# Varying a nanobody against a copper-binding helical bundle

The target is a four-helix bundle copper-binding protein from Pseudomonadota.

Target sequence: MPHEAKCPCKSNHEKENDMNRREMLMGVAAAAATITTGRAFAESHEHMDHTHMAHDHVSNPNQKLIDAAADCVSKAQLCLSHCIVSMGKGETDLAACANSASQVEATCATLQKLAALNSKRLAAYAKVAMDICKDCEEECKKTEKHPECKACMEACAACYKECKKLVG

The binder is a nanobody of 120 residues, with three variable loops (CDR1 to CDR3) on a framework.

Starting sequence: QLQLVESGGGLVQPGGSLRLSCEASGFTSSNYLDGWYRQAPGKQRELVAYILSGPIIYYADSVKGRFTISRDNAKNTVYLQMNSLRPEDTAIYYCAKLIFFSDAEGEMYWGKGTPVTVSS

The two are predicted to dock like this:
């Protein structure tokens, strides 16, 4: 399937259009049906929305790690964006920070997922992830005059600490 | 040896669309980031979008929802689909690659640029 490597999954997820059609069908038609049988629609909505997404319990046992990993993803993306803009203007000493931030973004996105799933592989993955976070913290410290790098450094440090608690 | 060639620029009316292409040759590694930059007359070059391996994509705020970056690895080509074009999108558009030689070293490579004019 030579075309699969170039698949614009989000665009071909034009099934987004299908999703919108289904959502509109539920929203508009369900709104009309809900007006006449509001309990059925409300139950479907609640079943789909709050009970399922929130899970019935207070928190995931890995919630602090999940939150730290999510913050790392966010801050690393902003840092990488800043590094790329700056390098495009000729500031080439940001390559190490950019490389580190891109590794953290990918690694912490996976870490977040595995922690949410309480994967039996979480501790092993966190071992590698904590080292990538530490490397990124150290690189971003060298460029901390840039606010985006400082924020990424701090997020990496926090994620490192949560990984360390997990792996001992 | 390493070469980036943009194409697809031109004159278009406001609200129109263009698709830019950037064909790369001489690059033997996928350890890189692909980007599109633009430079309007009298302005500094600014980042428009980048795509990193996998689903990691960035858009500048000024183009979000109107521009889409994509990559065809089989053709070693990066695209920028530009919809709902505005006069302020008028610029020379450059594709770029950031290649990481190690976790401490990288280099930006640039194409020659392709002009885009959005004008009634």
């Amino acid at each position: 399937m030579p075309h699969e490597a170039k698949c614009p999954c989000k665009s071909n997820h034009e099934k987004e259009n299908d999703m919108n059609r289904r959502e509109m069908l539920m929203g508009v038609a369900a709104a009309a049906a809900t007006i006449t049988t509001g309990r059925a629609f409300a139950e479907s909505h609640e079943h789909m929305d709050h009970t399922h997404m929130a899970h019935d319990h207070v928190s995931n046992p890995n919630q602090k790690l999940i939150d730290a990993a999510a913050d790392c993803v966010s801050k690393a993306q902003l840092c990488l964006s800043h590094c790329i803009v700056s390098m495009g203007k000729g500031e080439t000493d940001l390559a190490a920070c950019a490389n580190s931030a891109s590794q953290v973004e990918a690694t912490c996105a996976t870490l977040q997922k595995l922690a949410a799933l309480n994967s039996k592989r979480l501790a092993a993955y966190a071992k590698v992830a904590m080292d990538i976070c530490k490397d990124c913290e150290e690189e971003c410290k060298k460029t901390e005059k840039h606010p985006e790098c400082k924020a990424c450094m701090e997020a990496c440090a926090a994620c490192y600490k949560e990984c360390k608690k997990l792996v001992g | 040896q390493l070469q980036l060639v943009e194409s697809g620029g031109g004159l278009v009316q406001p609200g129109g669309s263009l698709r830019l292409s950037c064909e790369a040759s001489g690059f033997t590694s996928s350890n890189y980031l692909d980007g599109w930059y633009r430079q309007a007359p009298g302005k500094q070059r600014e980042l428009v979008a980048y795509i990193l391996s996998g689903p990691i994509i960035y858009y500048a705020d000024s183009v979000k929802g109107r521009f889409t970056i994509s990559r065809d690895n089989a053709k070693n080509t990066v695209y920028l689909q530009m919809n709902s074009l505005r006069p302020e999108d008028t610029a020379i558009y450059y594709c770029a690659k950031l290649i990481f030689f190690s976790d401490a070293e990288g280099e930006m490579y640039w194409g020659k640029g392709t002009p885009v004019t959005v004008s009634s």

Numbering is sequential along each chain. The site is a helical surface that combines the nonpolar target residues I84 and M87, the small G88, A95 and A98, and the polar N99.

In the starting design, binder residues L33 and Y50 rest against target I84, and binder Y37 hydrogen-bonds to its backbone. Binder Y37 and W110 cover target G88, binder M108 meets target M87, and binder F100 lies across target A98 and N99.

Each round compares a variant with the current lead, the best design so far. All structures and outcomes are computed, with no assay behind them.

## Round 1: I57H

Binder I57, in CDR2, has no stable contact with the target and is replaced by histidine. The predicted interface for I57H is likely as good as that of the current lead, which stays in place.

Histidine finds no lasting partner either, although the pose shifts and binder Q44 gains a hydrogen bond to target K89. This side chain probably lies too far from the interface to matter much.

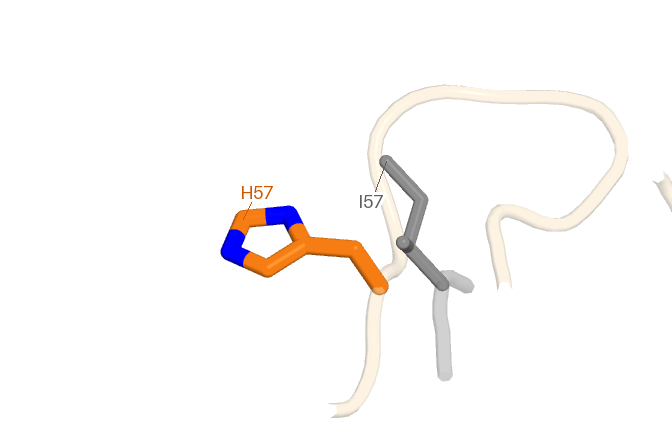
I57H, with the old side chain gray and the new one orange; target residues, blue in close-ups, are too distant to appear here. Throughout, dashed lines are the polar contacts of just the one model drawn; a bond that most other predictions lack is treated as absent in the text.

## Round 2: Y50I

Isoleucine replaces binder Y50, the CDR2 tyrosine that rests against target I84. The computed verdict on Y50I is that binding worsens, so tyrosine stays.

The variant cannot be placed reliably on the target. A short, branched side chain may be unable to cover I84 as a flat ring does.

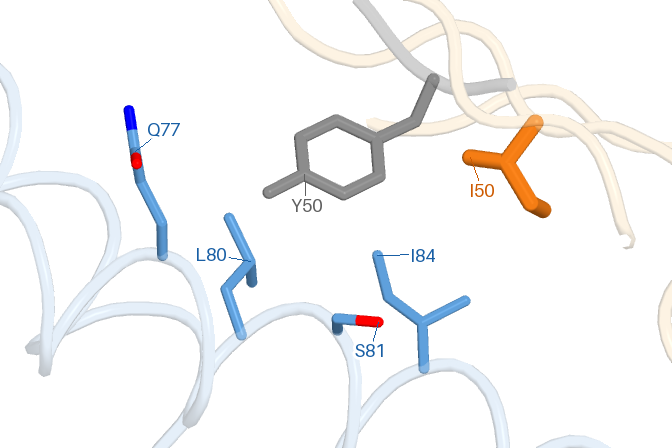
Y50I beside target Q77, L80, S81 and I84.

## Round 3: E105L

Binder E105, in CDR3, only grazes target A95, and leucine removes its charge. Set against the current lead, the E105L variant is predicted to be an equivalent binder, and it is not adopted.

The pose shifts, and leucine holds no consistent contact. Neither side chain appears to contribute much to the interface.

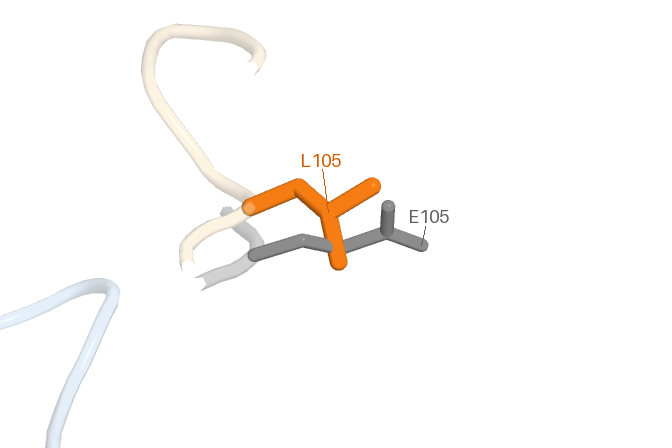
E105L, with no target residue near enough to draw.

## Round 4: F100S

Binder F100, which lies across target A98 and N99 from CDR3, becomes serine. Next to the current lead, the F100S variant is expected to bind worse, so phenylalanine stays.

No dependable pose emerges. A plausible reading is that small, polar serine leaves uncovered a patch that the nonpolar side chain buries.

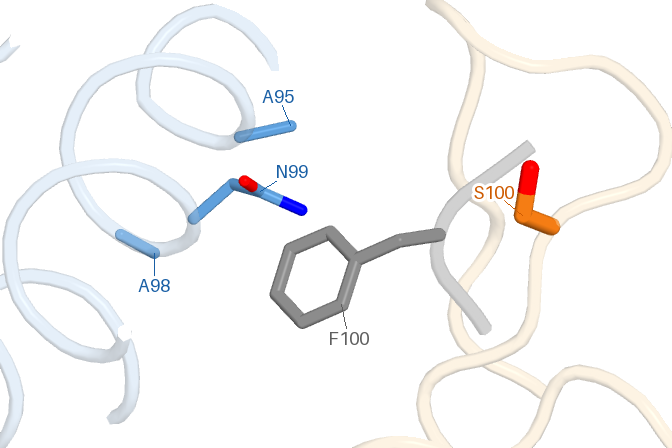
F100S laid onto the earlier design's pose, with target A95, A98 and N99.

## Round 5: L98Y

Binder L98, in CDR3, lightly brushes target M87 and is exchanged for tyrosine. Relative to the current lead, predicted binding deteriorates, and leucine is retained.

The variant's placement is too uncertain to assign contacts. The long, rigid tyrosine may not fit the space that leucine occupies.

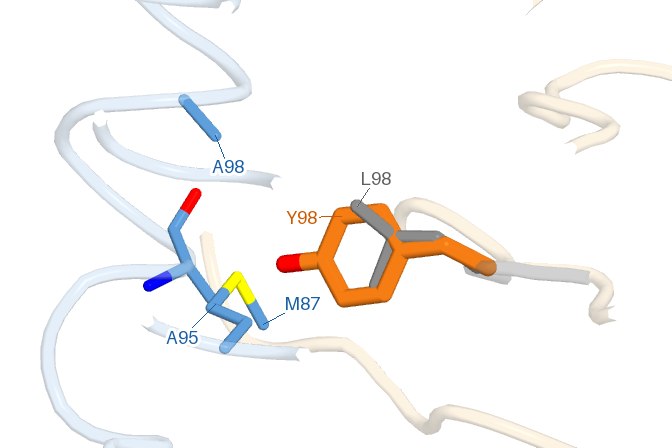
L98Y laid onto the earlier design's pose, with target M87, A95 and A98.

## Round 6: F100L

Leucine replaces binder F100, the ring over target A98 and N99. The modelled interface for F100L is likely equal to that of the current lead, which is unchanged.

In a shifted pose, leucine keeps the packing against N99 but not A98, and binder R45 settles against target G88. Since leucine serves where serine does not, nonpolar bulk seems to matter more here than aromaticity.

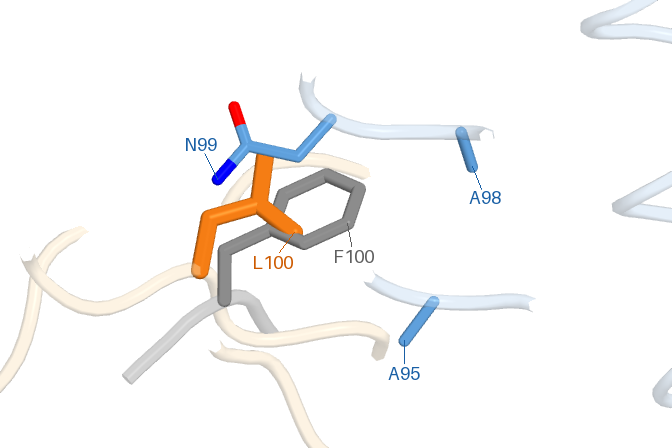
F100L beside target A95, A98 and N99.

## Round 7: E105G

Glycine removes the side chain of binder E105, which just reaches target A95. The computed verdict on E105G is that binding improves greatly, and this variant becomes the current lead.

The pose shifts, and the backbones of binder G105 and F101 both hydrogen-bond to target N99. In the framework, binder R45 gains a hydrogen bond to the backbone of target G88. Because leucine also removes the charge without benefit, the likely cause is glycine's small size and conformational freedom, which let the loop backbone approach N99.

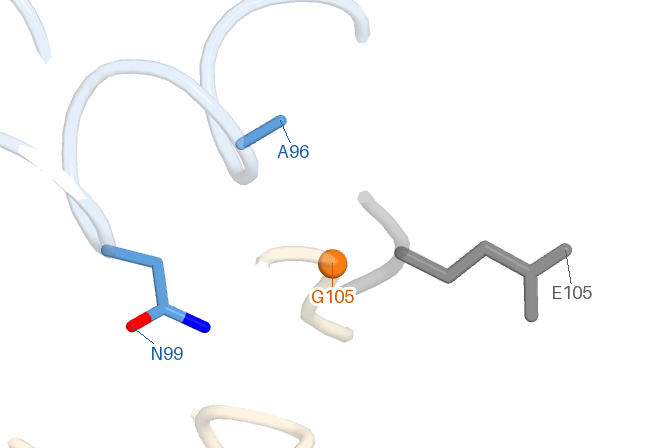
E105G beside target A96 and N99.

## Round 8: L98E

In the new lead, binder L98 sits loosely among target I84, M87, A95 and A98. With glutamate in its place, the variant is predicted to be a far weaker binder than the current lead and is set aside.

It has no reliable pose. All four neighbours are nonpolar, so a carboxylate would probably give up its water without finding a compensating partner.

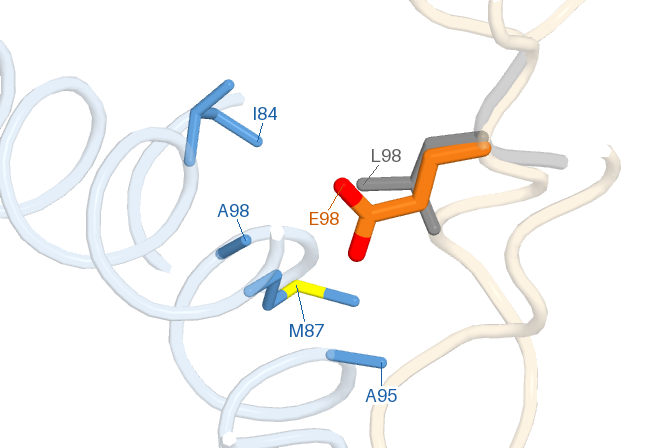
L98E laid onto the earlier design's pose, with target I84, M87, A95 and A98.

## Round 9: L33W

Binder L33, in CDR1, leans on target I84 and becomes tryptophan. Next to the current lead, the L33W variant is expected to bind worse, so leucine stays.

Tryptophan still meets I84, but the pose shifts. Binder R45 trades its hydrogen bond to target G88 for simple packing, and binder Y50 loses the packing and hydrogen bond it has with target S81 in the lead. The larger ring probably pushes these contacts out of register.

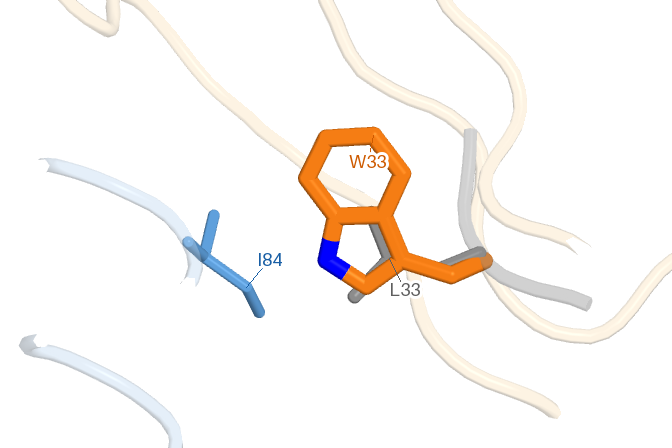
L33W beside target I84, with the old binder laid onto the new pose.

## Round 10: G105V

Valine replaces binder G105, whose backbone hydrogen-bonds to target N99. Relative to the current lead, predicted binding deteriorates sharply, and glycine is retained.

Valine makes no lasting contact, and the shifted binder loses the R45 bond to target G88 and the Y50 contacts with target S81. New contacts, from binder Y32 to target S102 and binder F100 to target A95, do not compensate. Adding a side chain likely prevents the loop's close approach.

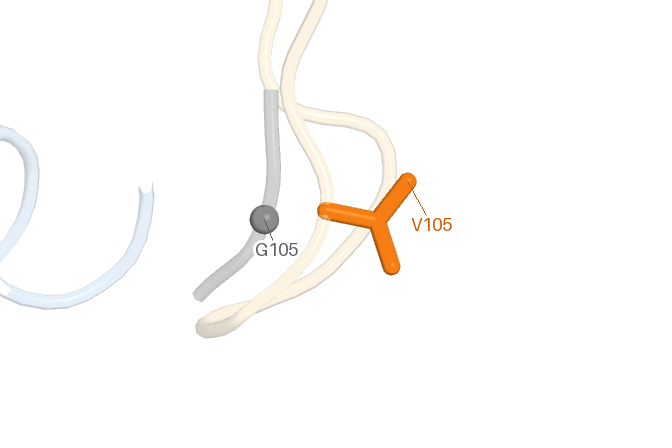
G105V, with the old binder laid onto the new pose and no target residue near enough to draw.

## Round 11: G105Y

Binder G105, the backbone partner of target N99, now becomes tyrosine. The predicted interface for G105Y is likely far worse than that of the current lead, so glycine stays.

Tyrosine has no stable partner, and the shifted binder again loses the R45 bond to target G88 and the Y50 contacts with target S81. Charged, aliphatic and aromatic residues all trail glycine, suggesting that what matters is having no side chain.

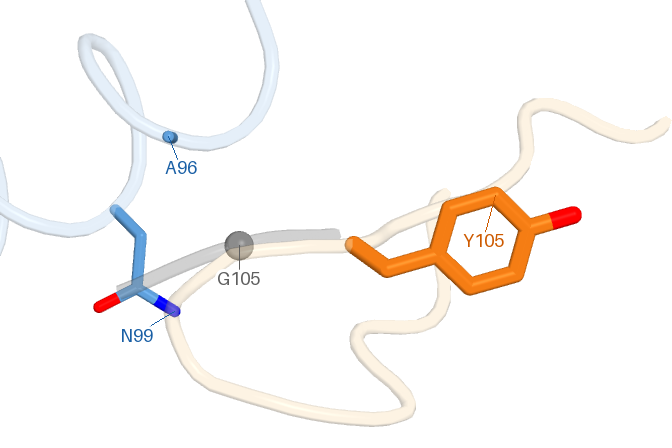
G105Y beside target A96 and N99.

## Round 12: I56V

Binder I56, in CDR2, makes glancing contact with the target's own E105 and is shortened to valine. The computed verdict on I56V is that binding holds steady, and the lead is unchanged.

Valine keeps no consistent contact, which implies that the original touch is worth little.

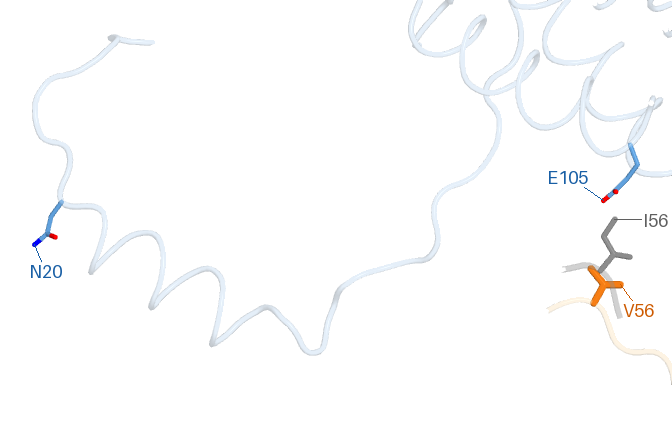
I56V beside target N20 and E105.

## Round 13: L98M

Methionine replaces binder L98, which lightly touches target I84, M87, A95 and A98. Set against the current lead, the L98M variant is predicted to be a weaker binder and is not kept.

Methionine packs more closely against I84 and M87, yet the hydrogen bonds from binder R45 to target G88 and binder Y50 to target S81 disappear. Closer local packing apparently comes at a cost elsewhere. Taken with tyrosine and glutamate, this suggests that both leucine's shape and its nonpolar character count.

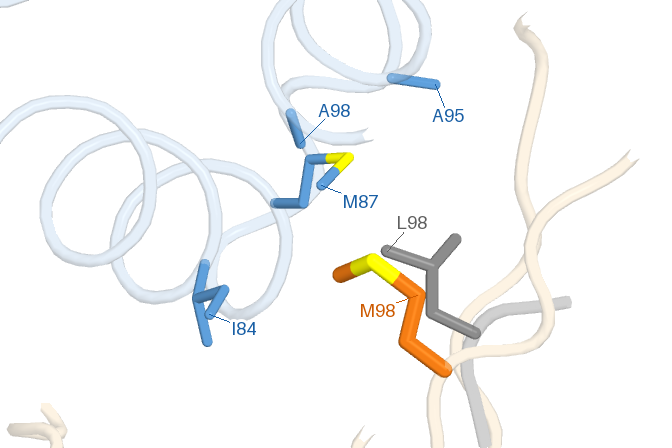
L98M beside target I84, M87, A95 and A98.

## Round 14: A104G

Binder A104, in CDR3, skims target A96, N99, S100 and E139, and glycine removes its methyl group. Next to the current lead, the A104G variant is expected to bind better. The lead now carries E105G+A104G.

The pose shifts, and G104 only brushes N99, so its contacts do not explain the gain. A second glycine may help the loop settle against the helix with less strain.

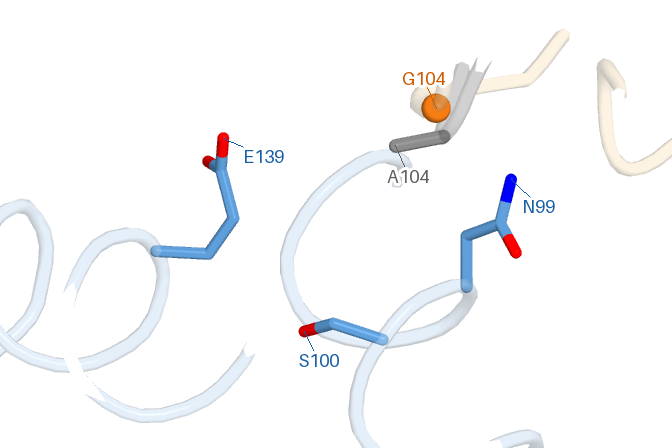
A104G beside target N99, S100 and E139.

## Round 15: Y50F

Binder Y50 now lies against target L80, S81 and I84 and hydrogen-bonds to S81. Phenylalanine removes its hydroxyl. Relative to the current lead, predicted binding is essentially unchanged, and tyrosine stays.

Of these contacts, the ring keeps only I84. As the pose shifts, binder L33 moves from target I84 to L80, binder L52 joins it there, and binder S53 hydrogen-bonds to target E105. The hydroxyl seems dispensable, perhaps because these contacts offset its loss, whereas the isoleucine result suggests that the ring matters.

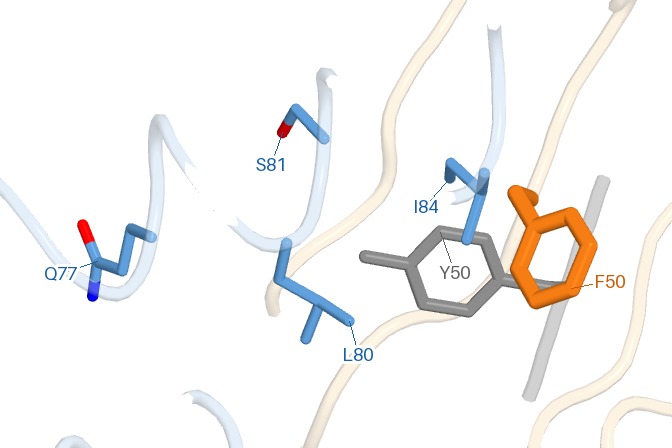
Y50F beside target Q77, L80, S81 and I84.

## Round 16: F100R

Arginine replaces binder F100, which in this lead covers target A98, N99 and S102. The modelled interface for F100R is likely far worse than that of the current lead, so phenylalanine stays.

Arginine scarcely reaches target N99, and binder F101 and G105 lose their backbone hydrogen bonds to it. In the shifted pose, binder L98 moves from target M87 to A95. Like serine, arginine probably fails to supply the nonpolar cover that seats CDR3.

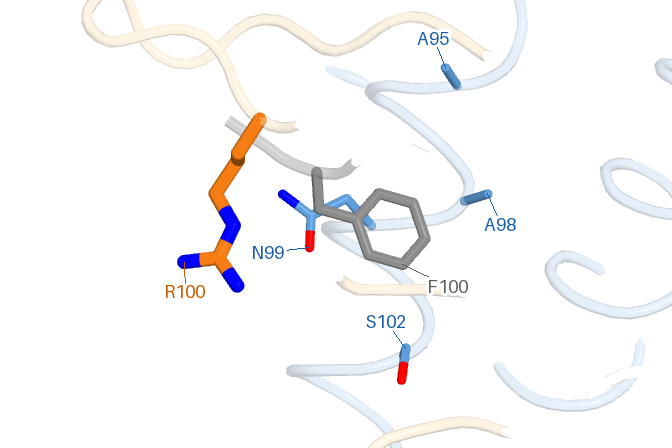
F100R beside target A95, A98, N99 and S102.

## Round 17: P55G

Binder P55, in CDR2, has no stable target contact and becomes glycine. The computed verdict on P55G is that binding improves, and the lead now carries E105G+A104G+P55G.

The pose shifts, but glycine has no stable partner either, so direct contacts offer no explanation. Releasing proline's backbone constraint may let CDR2 adopt a more suitable shape.

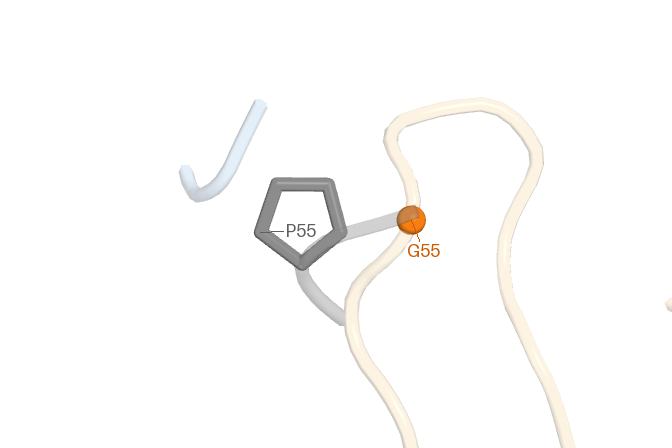
P55G, with the old binder laid onto the new pose and no target residue near enough to draw.

## Round 18: Y50W

Binder Y50, resting on target I84 in this lead, becomes tryptophan. Set against the current lead, the Y50W variant is predicted to be a weaker binder and is not kept.

The pose shifts, and tryptophan only grazes I84 despite its size. Together with isoleucine and phenylalanine, this points to a position suited to a single six-membered ring.

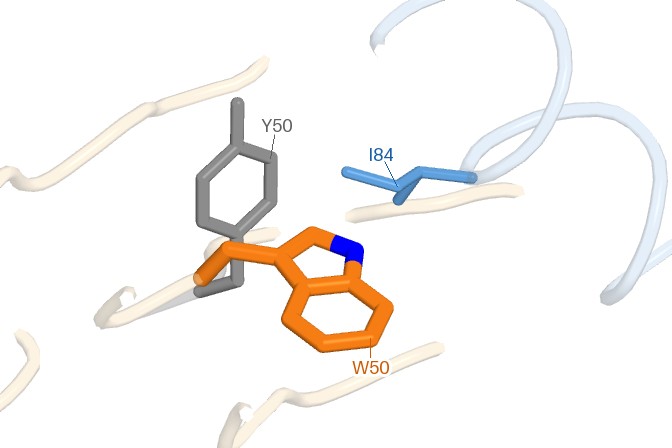
Y50W beside target I84.

## The design with P55G+A104G+E105G

The highest-ranked variant carries P55G+A104G+E105G. It is predicted to bind far better than the starting design, and its interface is modelled with confidence.

Final sequence: QLQLVESGGGLVQPGGSLRLSCEASGFTSSNYLDGWYRQAPGKQRELVAYILSGGIIYYADSVKGRFTISRDNAKNTVYLQMNSLRPEDTAIYYCAKLIFFSDGGGEMYWGKGTPVTVSS

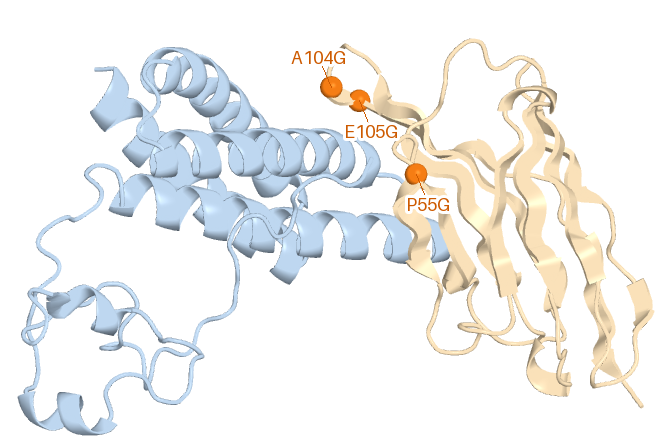
The final complex, with the target pale blue, the binder pale orange and the substitutions P55G+A104G+E105G as orange spheres.

## What this target wants from a binder

The predictions favor broad nonpolar cover of the helical surface, supplied by framework and loops together. Binder L33, L47 and Y50 gather around target I84, with L47 also reaching target V85. Binder L98 and M108 meet target M87, and binder Y32 spans target L80 and S102. Binder Y37 and W110 cover target G88, beside the contact of binder Q44 with target K89. Binder Y37 and R45 add hydrogen bonds to the backbones of target I84 and G88, respectively.

Around target N99, the predictions favor hydrogen bonds from the binder's backbone, at F101, G104 and G105. Glycine ranks best among the residues tried at binder positions 104 and 105, and also beats proline at position 55, outside the direct contacts.

Among the binder's packing positions that were varied, the predictions favor leucine at 33 and 98, tyrosine or phenylalanine at 50, and phenylalanine or leucine at 100. They disfavor tryptophan at 33 or 50, isoleucine at 50, tyrosine or methionine at 98, and serine at 100. The largest predicted losses come from putting a charged residue at 98 or 100, or restoring a side chain at 105.